# Shaping a minibinder for Bacillus subtilis YwlF

YwlF is a putative sugar phosphate isomerase from Bacillus subtilis. The site considered here combines a loop with neighboring stretches of helix, and a 72-residue minibinder meets it with its second and third helices.

Target sequence: MKVAIASDHGGVHIRNEIKELMDELQIEYIDMGCDCGSGSVDYPDYAFPVAEKVVSGEVDRGILICGTGIGMSISANKVKGIRCALAHDTFSAKATREHNDTNILAMGERVIGPGLAREIAKIWLTTEFTGGRHQTRIGKISDYEEKNL

Starting binder: GEEVIREVERRAERILREMPRLTKREYNALLDELHAFYHGAGVPSEELQDRFFAITHRLMDEFEAELARRAQ

Co-folded model of the target and the binder:
Amino acid sequence: MKVAIASDHGGVHIRNEIKELMDELQIEYIDMGCDCGSGSVDYPDYAFPVAEKVVSGEVDRGILICGTGIGMSISANKVKGIRCALAHDTFSAKATREHNDTNILAMGERVIGPGLAREIAKIWLTTEFTGGRHQTRIGKISDYEEKNL
Amino acid sequence: GEEVIREVERRAERILREMPRLTKREYNALLDELHAFYHGAGVPSEELQDRFFAITHRLMDEFEAELARRAQ
Repeated sequence: MKVAIASDHGGVHIRNEIKELMDELQIEYIDMGCDCGSGSVDYPDYAFPVAEKVVSGEVDRGILICGTGIGMSISANKVKGIRCALAHDTFSAKATREHNDTNILAMGERVIGPGLAREIAKIWLTTEFTGGRHQTRIGKISDYEEKNL
Repeated sequence: GEEVIREVERRAERILREMPRLTKREYNALLDELHAFYHGAGVPSEELQDRFFAITHRLMDEFEAELARRAQ
């Protein structure tokens, strides 16, 4: 499994924490920044390239962090084929993988601390999609994208 | 409001004082508890949210610097 990870200036510490987790899990990743040494950046500039790497199949999943995670989630979900989950608890992290086959995880560094963020990412990275009736429901989302976008 | 952020400040000061002796796991647990305390106390003003974020970012910056010092 290969992962693309990015943050804006408001998500750098959680991005670093999750990179350490992926090293421990021996998960290959691409760190797409930001290199936010001196200033603020615009979160869509990081969300869209990560989402495109997921859709193209260059990576299997993406992880996006900003202040709340909400802007990352909104931006990524504009990309056809993306199902981005905003998750700030371990129950949601598991359920969104099992039921919604999410391919991008978004989180907010203002919302949760580093320990919880690490546990959410670990669950999300190691949980498989169940399929079955959930696949039928996801298929309706995919059909909508094909017909209307 | 102000009572919540004053308690956050007291907890942050304690974390800073203890920081040289904290393992990463202990530090992460303290930061998780601080977030849970703050967000559990209601919906604060934007000003209080900015103050909270400044405090937690300082703590995270300081702990990263502490880890870098231990690695030398």

At the outset, binder helix 2 follows the target from Arg110 to Leu116 and reaches across to Glu17 and Glu20. Helix 3 faces the target's His13, Glu109 and Arg110. Each design adds mutations to the running best and is compared with it. All structures and binding outcomes here are computational estimates, with none measured in the lab.

## Helix 3 beside the target's Glu109

The first design, Phe53Tyr in helix 3, has lower predicted affinity than the start. Phenylalanine rests against the target's Glu109 and Arg110, whereas tyrosine keeps only Arg110. The binder's Met60 also leaves Glu109, and its His39 loses a hydrogen bond to the backbone of target Val111. The added hydroxyl may be hard to accommodate, and Phe53 stays.

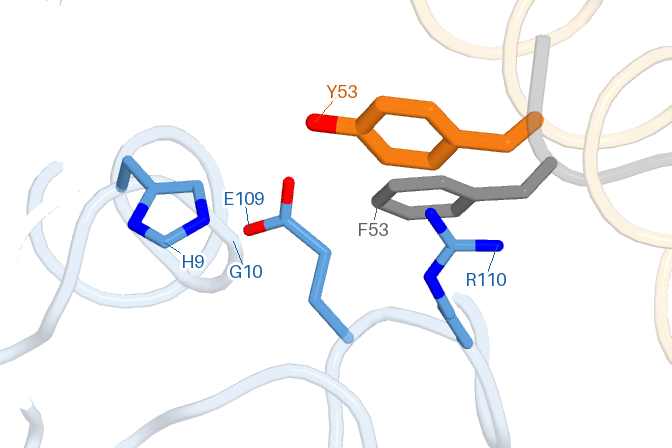
Phe53Tyr, with the old side chain in gray, the new one in orange, and target His9, Gly10, Glu109 and Arg110 in blue. Each close-up shows one of several predicted models, with close polar atoms joined by dashes; the text follows the consensus of the predictions, so the two can differ.

One turn along the helix, His57Gln is predicted to be helpful and becomes part of the running best. Glutamine gives up histidine's packing against target His13 but keeps the hydrogen bond to Glu109. Its flexible amide may meet that carboxylate at a better angle than a rigid ring can.

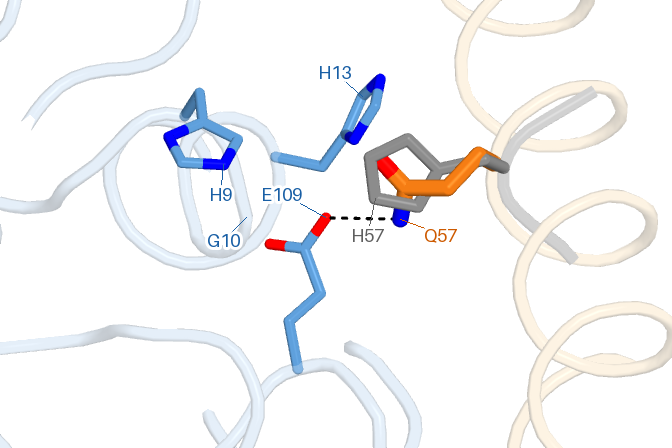
His57Gln with target His9, Gly10, His13 and Glu109.

## Around the target's His13 and Glu17

Leu16Ile + Arg17Ala + Asn28Tyr leaves predicted affinity about the same and is not kept. Binder positions 16 and 17, in helix 1, have no lasting contact with the target before or after. In helix 2, Tyr28 preserves asparagine's hydrogen bond to target Glu17 and its contacts with Pro114 and Gly115, while adding packing against Glu17 and Arg118. This combination cannot reveal what each mutation does alone.

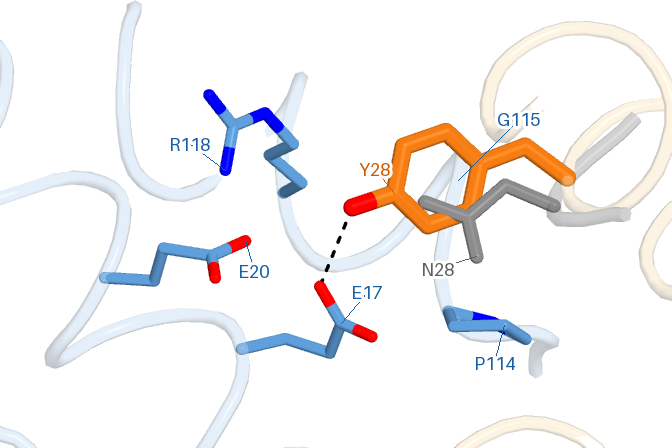
Asn28Tyr with target Glu17, Glu20, Pro114, Gly115 and Arg118.

The calculation disfavors Gln57Asn, so glutamine remains. With one methylene less, the amide loses its hydrogen bond and only grazes target Glu109 and His13, while the binder's Phe53 loses contact with target Gly10 and Glu109. Reach seems to matter, since histidine and glutamine both span the gap.

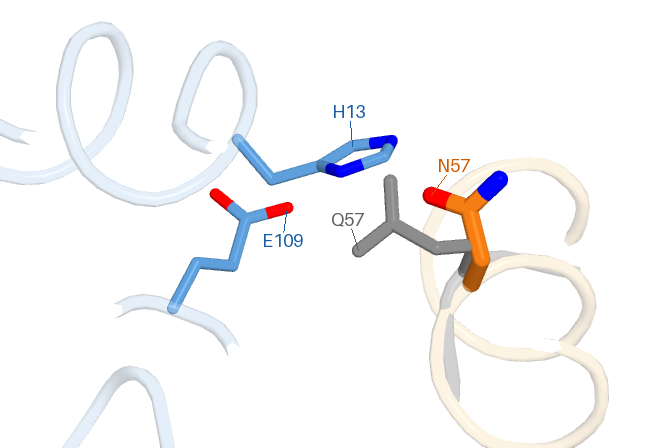
Gln57Asn with target His13 and Glu109.

Asp61Gly, farther along helix 3, is predicted to be harmless but does not displace the running best. Glycine cannot supply aspartate's side-chain hydrogen bond to target His13. The binder's Glu64 bonds to His13 instead, which may compensate.

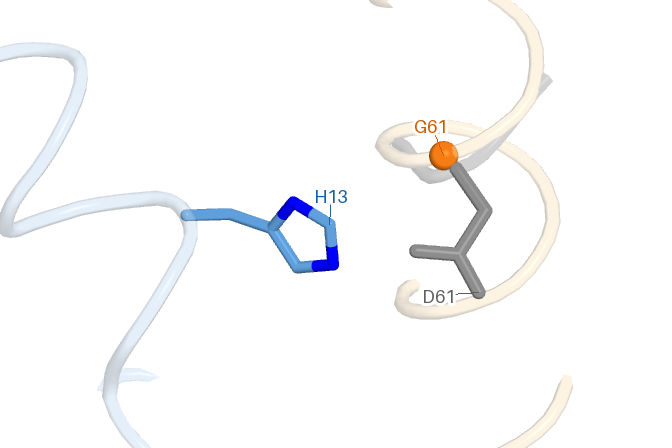
Asp61Gly with target His13.

## Along the target's loop and the helix that follows

With Asp32Val in helix 2, predicted affinity is much lower. Aspartate nestles against target Gly113, Gly115 and Leu116 and hydrogen-bonds to the backbone of Gly115 and Leu116. These lie at the start of a helix, where exposed NH groups typically welcome a carboxylate. Valine cannot accept such bonds and merely brushes Leu116, and the salt bridge from binder Lys24 to target Glu20 disappears too. Asp32 stays.

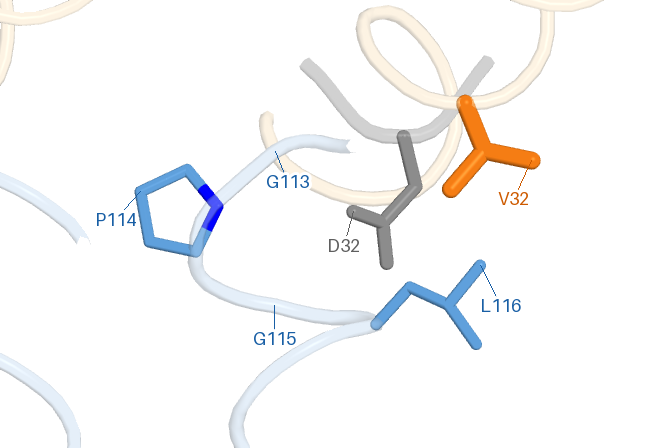
Asp32Val with target Gly113, Pro114, Gly115 and Leu116.

Phe53Gly is predicted to be very harmful and is dropped. Removing the ring erases packing against target Gly10 and Glu109 and leaves only a faint touch on Arg110. The binder's Gln57 also loses its bond to Glu109. The ring probably both fills space and supports its neighbor, and glycine may loosen the helix as well.

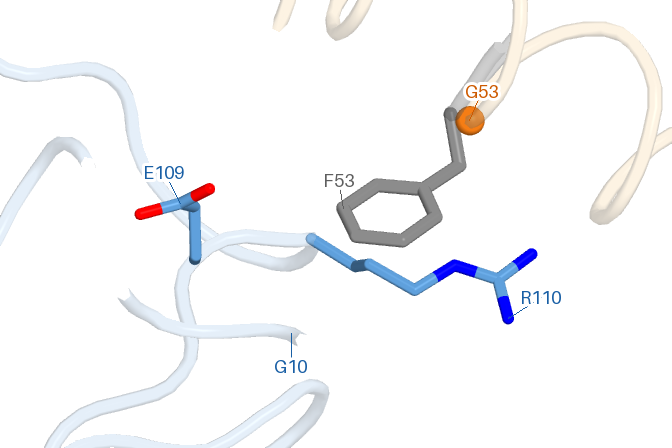
Phe53Gly with target Gly10, Glu109 and Arg110.

In helix 2, His39Leu makes little difference to predicted affinity and is not adopted. Leucine still leans on target Val111 but gives up histidine's hydrogen bonds to the backbone of Arg110 and Val111. Those bonds appear dispensable, at least when a nonpolar contact remains.

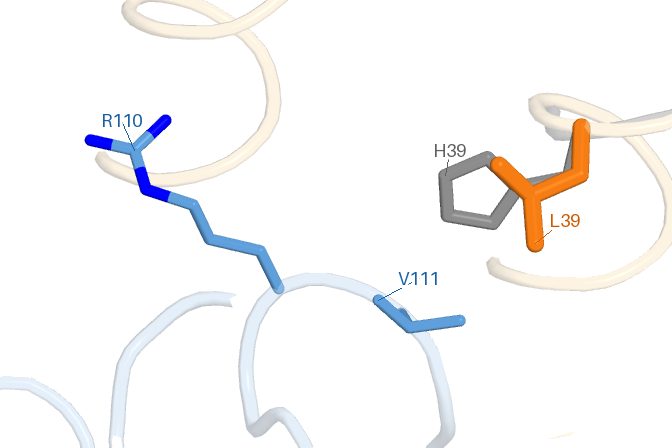
His39Leu with target Arg110 and Val111.

Lys24Glu + His35Tyr + His39Tyr comes out roughly neutral in the calculation, leaving the running best unchanged. Lysine's salt bridges to target Glu17 and Glu20 give way to a negative charge near Glu20. Tyr35 keeps histidine's contacts with target Ile112 and Gly113, extends to Arg110 and Val111, and bonds to the Glu109 backbone. Tyr39 retains the bond to the Arg110 backbone. Broader loop contact may offset charge repulsion, though these effects are not separated.

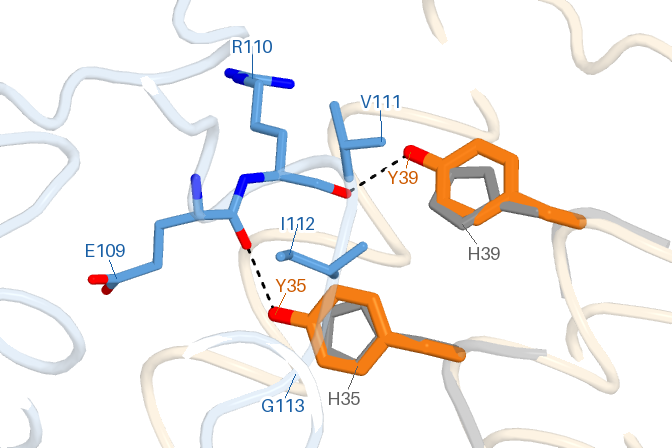
His35Tyr + His39Tyr with target Glu109, Arg110, Val111, Ile112 and Gly113.

## The edges of the interface and the helices behind it

Predicted affinity holds about steady with Glu64Lys, which is not carried forward. Late in helix 3, glutamate touches target His13 and hydrogen-bonds to Asn16, while lysine finds no stable partner. These peripheral contacts seem to contribute little.

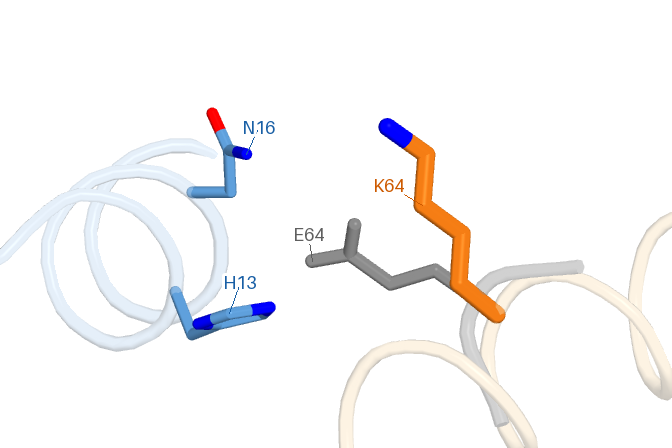
Glu64Lys with target His13 and Asn16.

Ile5Leu + Tyr27Val + Phe63Leu is favored by the calculation and becomes the running best. The mutations fall one in each helix, and none of the old or new side chains contacts the target consistently. Elsewhere, binder Met60 gains contact with target Pro114, while binder Asn28 loses its bond to Glu17 and its contact with Gly115. The helices may settle differently, but the contacts do not explain the gain, and no single mutation can be credited.

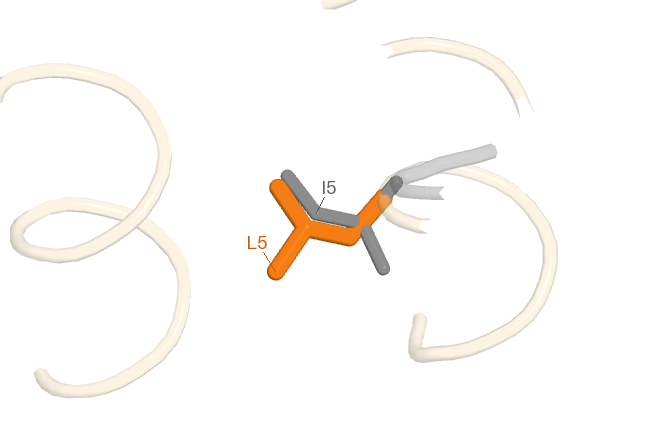
Ile5Leu, with no target residue near enough to be drawn.

Asn28Tyr, now made alone, gives higher predicted affinity and joins the running best. In this background asparagine touches only target Pro114. Tyrosine restores the hydrogen bond to Glu17 and lies against Glu17, Pro114 and Gly115, suggesting that a ring with a polar tip suits this spot. The earlier neutral result may reflect its companion mutations or the different background.

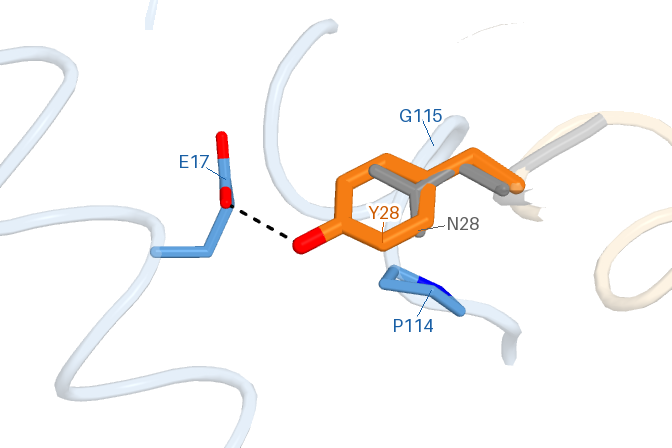
Asn28Tyr with target Glu17, Pro114 and Gly115.

The calculation is essentially indifferent to Asp61Asn, so aspartate stays. Both side chains hydrogen-bond to target His13. As with glycine, the negative charge appears unnecessary.

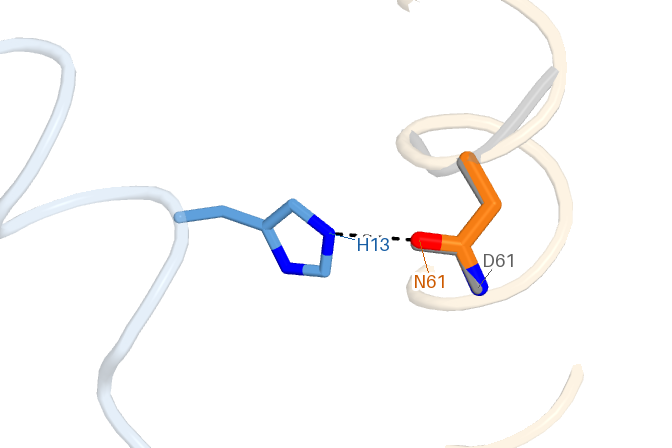
Asp61Asn with target His13.

Tyr28Trp lowers predicted affinity and is set aside. Tryptophan keeps the packing against target Glu17, Pro114 and Gly115 and adds Arg118, but loses the hydrogen bond to Glu17. Asparagine lost that bond earlier without an evident penalty, so the larger ring's fit may matter too.

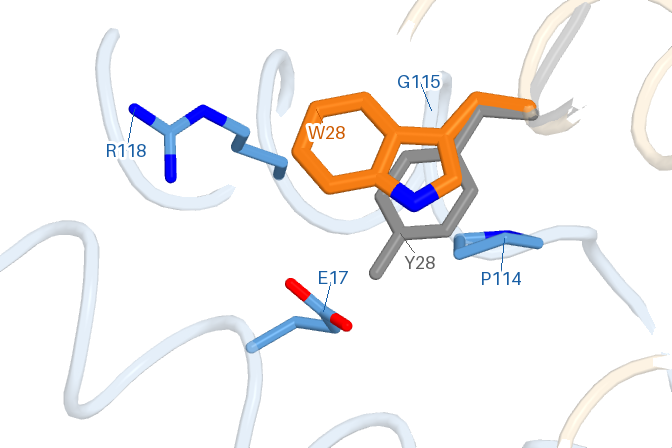
Tyr28Trp with target Glu17, Pro114, Gly115 and Arg118.

## The whole interface

The best design overall carries Ile5Leu + Tyr27Val + Asn28Tyr + His57Gln + Phe63Leu. Its predicted affinity is far higher than the starting binder's, and its interface is modelled with confidence.

Final binder: GEEVLREVERRAERILREMPRLTKREVYALLDELHAFYHGAGVPSEELQDRFFAITQRLMDELEAELARRAQ

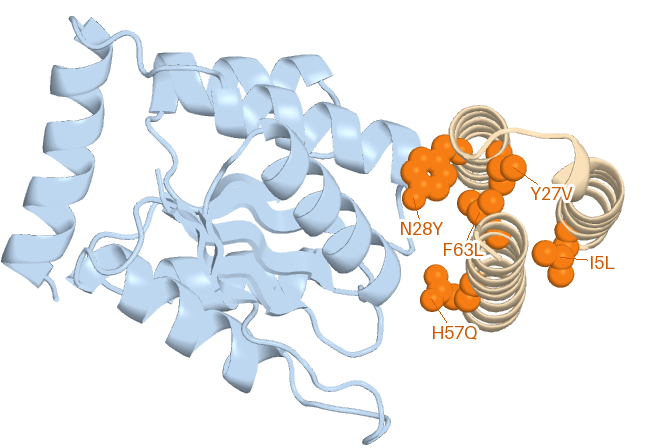
The final complex, with the target in pale blue, the binder in pale orange, and side chains that differ from the start as orange spheres.

For this site, the predictions favor a binder anchored by Asp32, whose carboxylate meets the target backbone at Gly115 and Leu116, and Phe53, whose nonpolar ring covers target Gly10, Glu109 and Arg110. They also favor glutamine at 57, long enough to bond to target Glu109, and tyrosine at 28, which combines packing with a bond to target Glu17. Behind the interface, Leu5, Val27 and Leu63 are favored as a group.

Binder positions 39, 61 and 64 tolerate the substitutions tried, while changes at 24 and 35 are tested only in combination. The predictions argue against a shorter amide at 57, tryptophan at 28 and a hydroxyl on the ring at 53, and most strongly against removing that ring or trading Asp32 for a nonpolar valine.